# Reading a nanobody interface on a DUF3037 protein

The surface covered by this nanobody combines helices, a stretch of strand with accessible backbone, and neighbouring loops. It belongs to a DUF3037 domain-containing protein from Actinomycetota.

Target sequence: MRDVYEYAVIRVVPRVERGELINAGVVLYCQPRDYLCARVELDETRLHALDAHADVDGVRHALGAYELSCTTDAGPLGGEPLGSRFRWLTAPRSTIVQTGPVHAGLTADPGAELERLVARLVRSL

Starting nanobody: QLQLVESGGGLVQAGGSMRLSCAASRNIDFYIMGWHRQAPGKQRELVAKIGEYLEVYADSVKGRFTISRDNTKNTVYLQMNSLKVEDTAVYYCAAFSYPEHKTYWGQGTQVTVSS

Modelled complex:
Amino acid sequence: MRDVYEYAVIRVVPRVERGELINAGVVLYCQPRDYLCARVELDETRLHALDAHADVDGVRHALGAYELSCTTDAGPLGGEPLGSRFRWLTAPRSTIVQTGPVHAGLTADPGAELERLVARLVRSL
Amino acid sequence: QLQLVESGGGLVQAGGSMRLSCAASRNIDFYIMGWHRQAPGKQRELVAKIGEYLEVYADSVKGRFTISRDNTKNTVYLQMNSLKVEDTAVYYCAAFSYPEHKTYWGQGTQVTVSS
């Protein structure tokens, strides 16, 4: 059984005015499966090739925030619904770390699909 | 199944320090690890969590508690300094699994802070 999912690439634009970027993660939402996750993976060599003065620690911090915003936490302060989190995470922004456009697809296994997208879109394989 | 076993809890005086450990039954490289706590009569709350590049803390523990991990030992730690009576709770280790989109919980360890 295949369900509709949405995803966006998480990208690093070290100098927003230049528009040069590298892919550094994927966030994926599958509402029928109650699935929201982000995988992040920074290639610091590529980042420094685009900008020798890049704030690597700031980039790591922002990437970490995408990853940690997708976890489900129990408690009275429970997080926003997953769909709302996804829309907030993928809202258009002109920040150093941002997402690209949202795309849709079909999958029987959103966890495996996330790994496939990371391999194809983020890694130099 | 991932199993989590907490240790290091006990009785401590206010102002003191304590270190909790959480041993995982499997490799934790790709888990988001965390600590939650539940005081008597209260809801379980997040204390800290640690991902690939970032650690996040509850406001009530910032500057006093530090989460860390040793992936070679499949162990997560919570260093608790400047303990207050309000920190008294059962502390639970948590592991979030990306592939399963599921949180695994330990059995909990009691921390009691006396004045």

Every structure here, and every gain, loss or tie, is computed rather than measured. Each round tests replacements in the binder against the parent sequence, meaning the best design up to that point.

## Around the three CDR loops

Round 1. How do p.Phe30Trp and p.Ile32Asn in CDR1 fare together with p.Lys49His in CDR2?

Prediction: The variant is far inferior by the score and has no reliable pose. In the parent, Ile32 lies against target Glu67, Leu68 and Thr71, while Phe30 only grazes target Arg39. Binder Lys49 hydrogen-bonds to target Thr71 and the Leu68 backbone and forms a salt bridge with Asp73. A shorter, mostly neutral histidine probably cannot do the same, though no single replacement can be blamed.

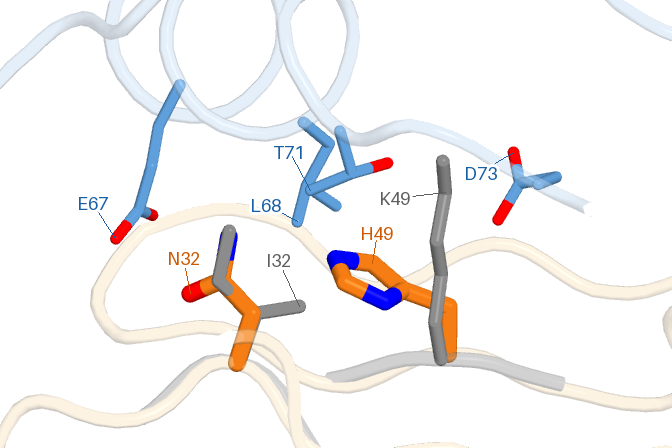
p.Lys49His and p.Ile32Asn are overlaid on the parent pose near target Glu67, Leu68, Thr71 and Asp73, with old side chains gray, new ones orange and target residues blue. Only one of the repeated predictions is pictured each time, with dashes for its possible hydrogen bonds; a bond that most other predictions lack is treated as absent in the text.

Round 2. What follows from p.His101Phe in CDR3?

Prediction: By the score, it is far inferior. Binder His101 rests against target Tyr35 and Leu36 and hydrogen-bonds to the backbone of Asp34 and Leu36. The variant cannot be placed with confidence, perhaps because phenylalanine lacks the ring nitrogens available for such bonds.

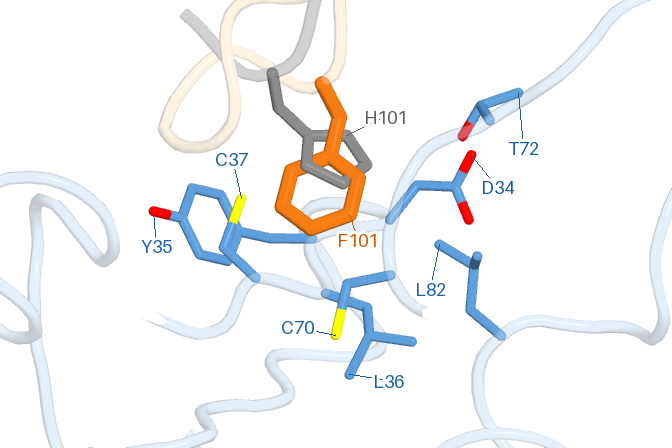
p.His101Phe is overlaid on the parent pose beside target Asp34, Tyr35 and Leu36.

Round 3. What about p.Tyr98Glu, p.Pro99Arg and p.His101Tyr, all in CDR3?

Prediction: This combination is far inferior by the score, with an uncertain pose. Binder Tyr98 normally lies against target Cys37, Arg39 and Glu67, hydrogen-bonding to Glu67 and, through its backbone, to Tyr35. Glutamate here might repel target Glu67, but the binder also gives up His101 and the lightly engaged Pro99, so the effects cannot be separated.

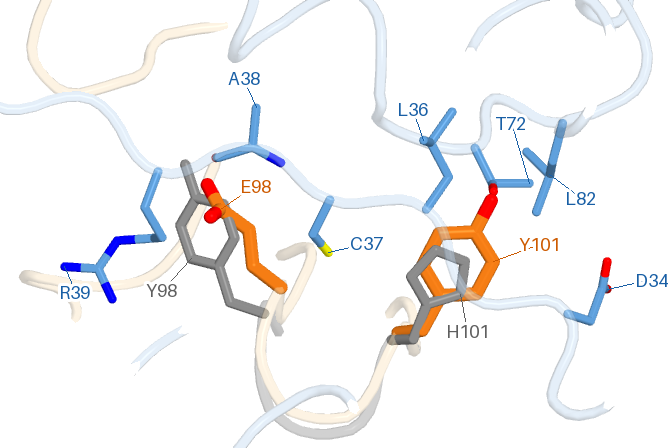
p.His101Tyr and p.Tyr98Glu appear on the parent pose near target Asp34, Leu36, Cys37 and Arg39.

Round 4. How does p.Val56Tyr in CDR2 compare?

Prediction: It is about level by the score and is not carried forward. Binder Val56 touches target Leu68, whereas tyrosine finds no lasting partner. The pose shifts and binder Ile32 leaves target Thr71, which suggests that these contacts can be spared.

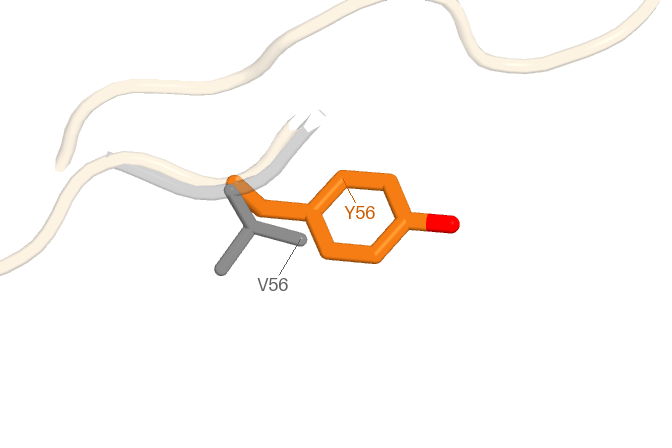
p.Val56Tyr is shown with the parent binder overlaid on the new pose.

Round 5. Where does p.Phe30Gly in CDR1 rank when joined by p.Tyr98Ile and p.His101Tyr in CDR3?

Prediction: The trio is far inferior by the score. No dependable pose emerges. Binder Phe30 has little contact to lose, so disturbing the hold of Tyr98 and His101 on the target strand is a plausible cause, although glycine could also loosen CDR1.

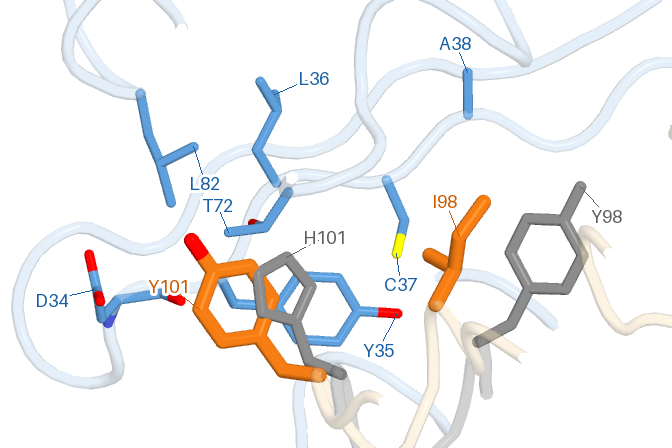
p.His101Tyr and p.Tyr98Ile are set on the parent pose along target Asp34 to Ala38.

Round 6. What does p.His101Leu do in CDR3?

Prediction: Leucine is far inferior by the score, and the binder's placement is unresolved. This side chain offers hydrophobic bulk but cannot replace histidine's hydrogen bonds to the backbone of target Asp34 and Leu36. As with phenylalanine, nonpolar contact alone seems insufficient.

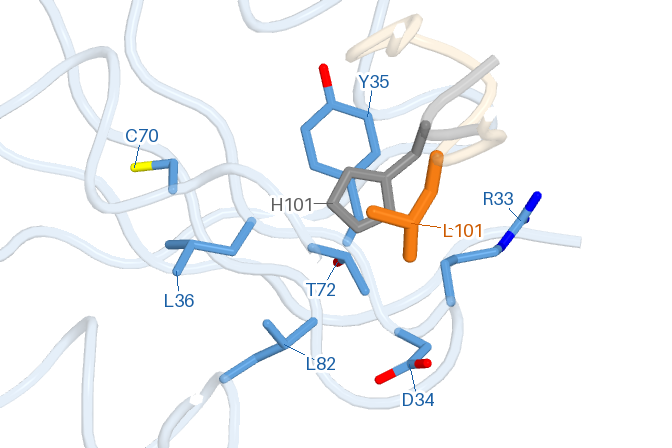
p.His101Leu is overlaid on the parent pose near target Asp34, Tyr35 and Leu36.

Round 7. How does p.Thr103Glu, further along CDR3, turn out?

Prediction: The score marks it as far inferior. Binder Thr103 only brushes target Thr72, and the variant has no trustworthy pose, so the contacts do not explain the drop. Repulsion from nearby target Asp73 is one possibility.

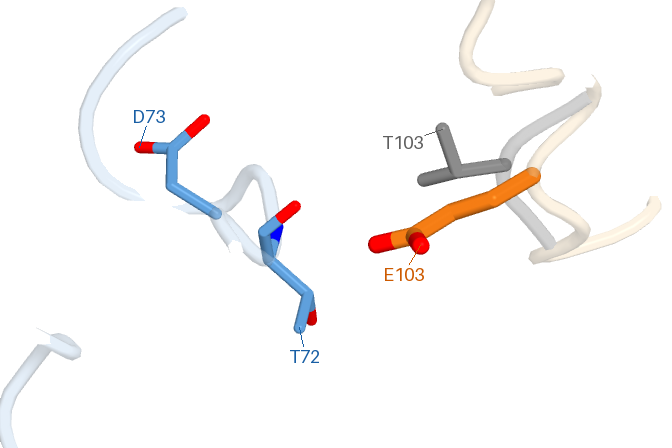
p.Thr103Glu appears on the parent pose beside target Thr72 and Asp73.

## CDR2 between helix and strand

Round 8. What comes of p.Tyr53Ile and p.Leu54Trp in CDR2 with p.Tyr98Phe in CDR3?

Prediction: Together they are far inferior by the score, leaving no convincing pose. Binder Tyr53 nestles against target Val40, Arg60 and Leu63 and hydrogen-bonds to the Leu42 backbone. Binder Leu54 covers target His61, Gly64, Ala65 and Leu68. Removing both tyrosine hydroxyls may cost hydrogen bonds, and tryptophan may crowd the helix, but their shares are unknown.

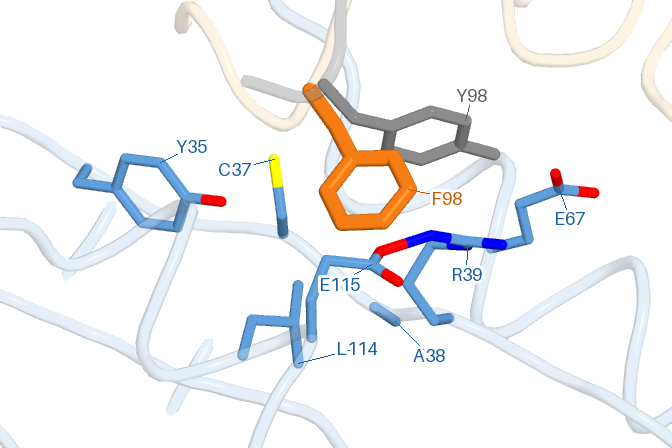
p.Tyr98Phe is set on the parent pose among target Tyr35, Cys37, Arg39 and Glu67.

Round 9. How does p.Tyr53Pro fare by itself?

Prediction: Proline is far inferior by the score, with no secure placement. It probably cannot fill tyrosine's space beside target Val40, Arg60 and Leu63 or bond to Leu42, and its constrained backbone may reshape CDR2.

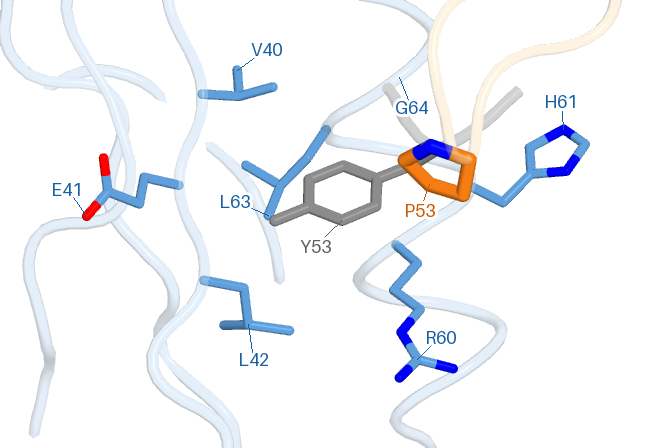
p.Tyr53Pro is overlaid on the parent pose near target Val40, Leu42, Arg60 and Leu63.

Round 10. What is the effect of p.Glu52Lys in CDR2?

Prediction: This variant is far superior by the score and becomes the parent sequence. Binder residue 52 keeps its backbone hydrogen bond to target Glu67, while lysine adds contact with target Val40 and a hydrogen bond to its backbone. Reversing the charge probably also suits the neighbourhood of target Glu41 and Glu67.

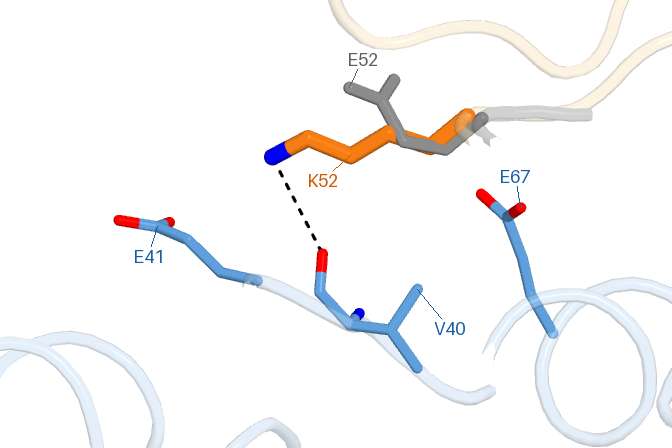
p.Glu52Lys is shown with target Val40, Glu41 and Glu67.

Round 11. With Lys52 in the binder, how does p.Tyr53Trp compare?

Prediction: By the score, tryptophan is far inferior. It retains contact with target Val40, Arg60 and Leu63 and spreads onto Glu41 and Leu42, but the hydrogen bond to the Leu42 backbone disappears. The pose shifts, and binder Lys52 no longer rests on target Val40. Broader contact apparently cannot substitute for tyrosine's fit.

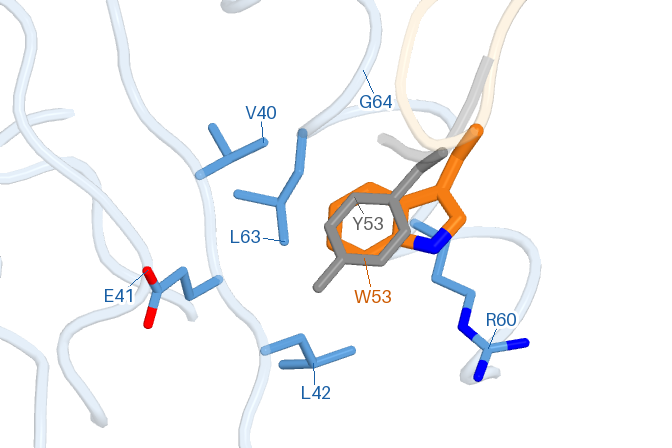
p.Tyr53Trp is shown among target Val40, Glu41, Leu42, Arg60 and Leu63.

Round 12. What happens with p.Tyr53Phe?

Prediction: Phenylalanine is far inferior by the score. The binder adopts a different pose, in which this ring leaves tyrosine's partners and merely skims target Arg87. Since only a hydroxyl is removed, the hydrogen bond to the target Leu42 backbone is probably an important anchor.

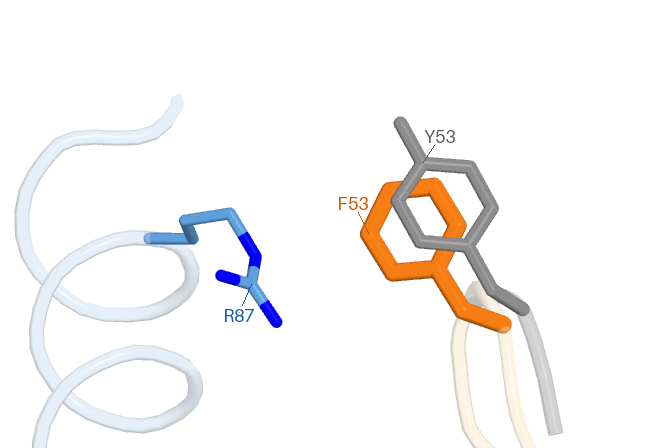
p.Tyr53Phe appears near target Arg87, with the parent binder overlaid on the new pose.

## CDR3, the strand edge and the flanking helices

Round 13. How does p.His101Tyr in CDR3 perform alone?

Prediction: It is far inferior by the score. Histidine's contacts with target Asp34, Tyr35 and Leu36 give way to a shifted pose, with tyrosine against target Ala65, Leu68, Ser69, Thr72 and Ala74. Binder Tyr98 also loses its hold on target Glu67. The longer ring may be unable to match histidine's geometry at the strand.

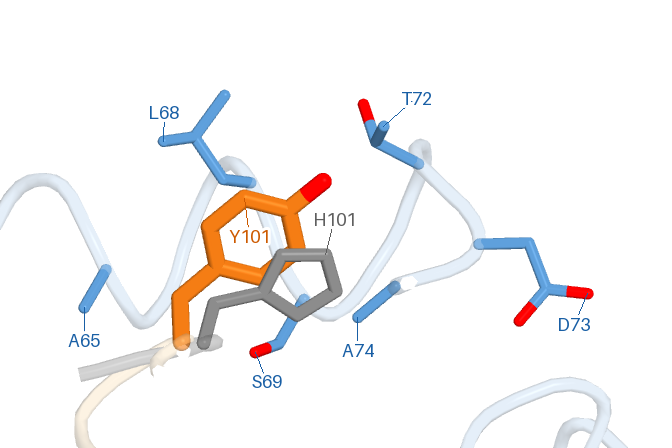
p.His101Tyr appears near target Ala65, Leu68, Ser69 and Thr72, with the parent binder overlaid on the new pose.

Round 14. How does p.Pro99Arg in CDR3 perform alone?

Prediction: Arginine is superior by the score and joins the parent sequence. Proline scarcely reaches target Gly111, whereas arginine lies against Gly111 and Ala112 and forms salt bridges with target Asp109 and Glu115. These appear to outweigh the losses elsewhere: binder Ile32 leaves target Glu67, binder Tyr98 leaves target Cys37, and binder Lys52 loses its hydrogen bond to target Val40. The same replacement is present in round 3, showing how a combination can conceal a useful change.

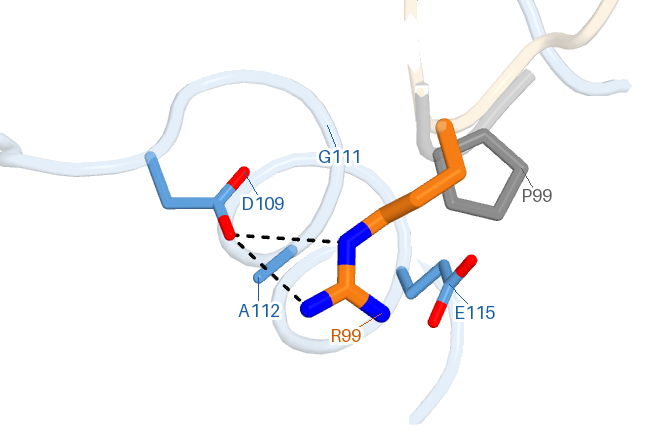
p.Pro99Arg is shown with target Asp109, Gly111, Ala112 and Glu115.

Round 15. What results from p.Glu55Ala and p.Val56Met in CDR2 with p.Tyr98Arg in CDR3?

Prediction: The set is superior by the score, and all three are carried forward. Binder Ala55 just grazes target Leu68, where Glu55 has no consistent contact, and binder Met56 covers Leu68 as valine does. Binder Arg98 preserves tyrosine's backbone hydrogen bond to target Tyr35 and its contacts with Arg39 and Glu67. It also reaches target Cys37, hydrogen-bonds to the Ala38 backbone and forms a salt bridge with Glu67.

Nearby, binder Arg99 trades contact with target Gly111 for closer packing against Glu115, and binder His101 loses its bond to target Leu36. The new charge pair is an appealing explanation, but no variant isolates it.

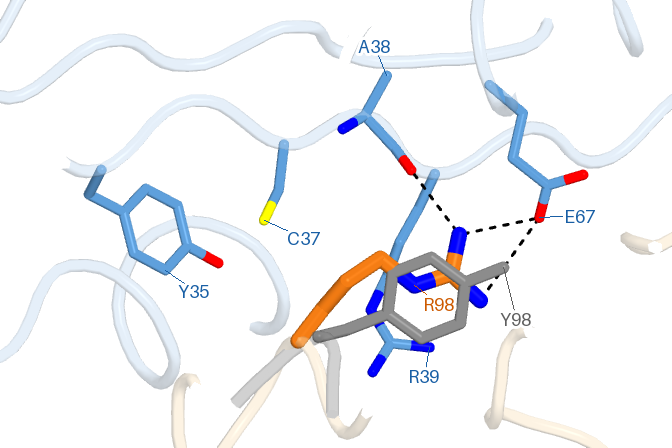
p.Tyr98Arg is shown with target Tyr35, Cys37, Ala38, Arg39 and Glu67.

Round 16. Where does p.His101Arg in CDR3 rank?

Prediction: By the score, it is inferior to the parent sequence. Arginine stays against target Tyr35, adds Cys37, and exchanges histidine's bond to the Asp34 backbone for bonds to the backbone of Leu36 and Cys70. Binder Ile32 regains target Glu67, and binder Arg99 packs against target Gly111 instead of Glu115. However, binder Arg98 loses its hydrogen bond to target Ala38 and its packing against Glu67, so the longer side chain may unsettle its neighbours.

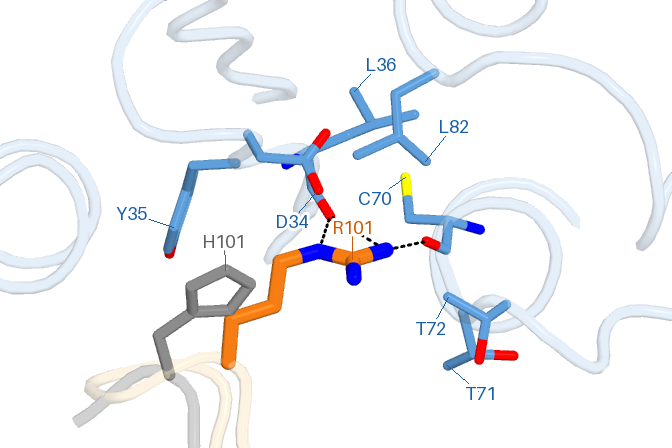
p.His101Arg is shown near target Asp34, Tyr35, Leu36 and Cys70.

Round 17. What does p.Leu54Val do in CDR2?

Prediction: The two designs are roughly tied by the score, so leucine stays. Valine keeps contact with target His61, Gly64 and Leu68 and gives up only Ala65. This helix face seems to accept either branched hydrophobic side chain.

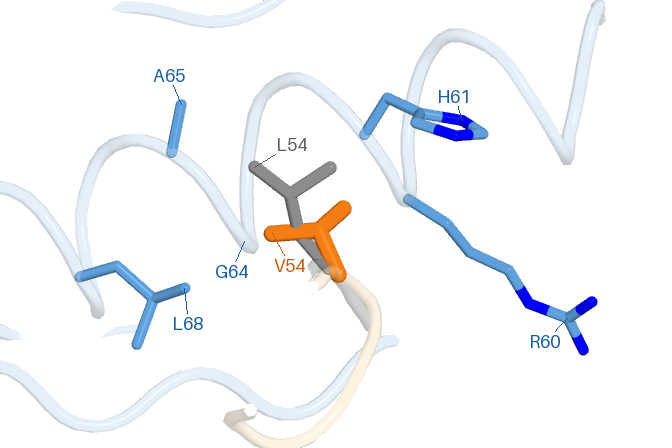
p.Leu54Val is shown against target His61, Gly64, Ala65 and Leu68.

## The interface as a whole

The best design overall comes from round 15 and carries p.Glu52Lys, p.Glu55Ala, p.Val56Met, p.Tyr98Arg and p.Pro99Arg. It is far superior to the start by the score, and its interface is predicted with confidence.

Final nanobody: QLQLVESGGGLVQAGGSMRLSCAASRNIDFYIMGWHRQAPGKQRELVAKIGKYLAMYADSVKGRFTISRDNTKNTVYLQMNSLKVEDTAVYYCAAFSRREHKTYWGQGTQVTVSS

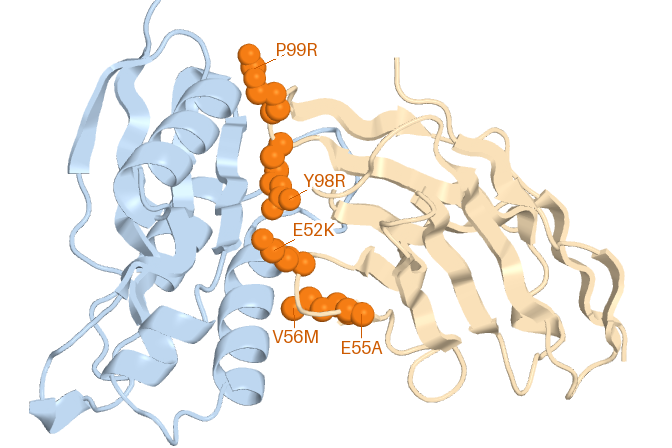
The whole final complex shows the target in pale blue, the binder in pale orange and side chains that differ from the start as orange spheres.

The predictions favor long, positively charged side chains near this target's acidic residues: binder Lys52 beside target Val40 and Glu67, and binder Arg99 facing target Asp109 and Glu115. Binder Arg98, paired with target Glu67, fits the pattern but is tested only in combination. They also favor well-fitted hydrogen bonds to the target backbone, from binder Tyr53 to target Leu42 and from binder His101 to target Asp34.

Around target Leu68, the preferred model places the binder's hydrophobic Ile32, Leu54 and Met56, with some latitude at positions 54 and 56. Binder Lys49 pairs with target Asp73, and binder Phe96 covers target Cys37 and Thr71, although neither is tested alone.

The predictions disfavor proline, tryptophan or phenylalanine at binder position 53, glutamate at 103, and phenylalanine, leucine, tyrosine or arginine at 101. Added bulk or charge is expected to help binding only where it leaves the main backbone anchors in place.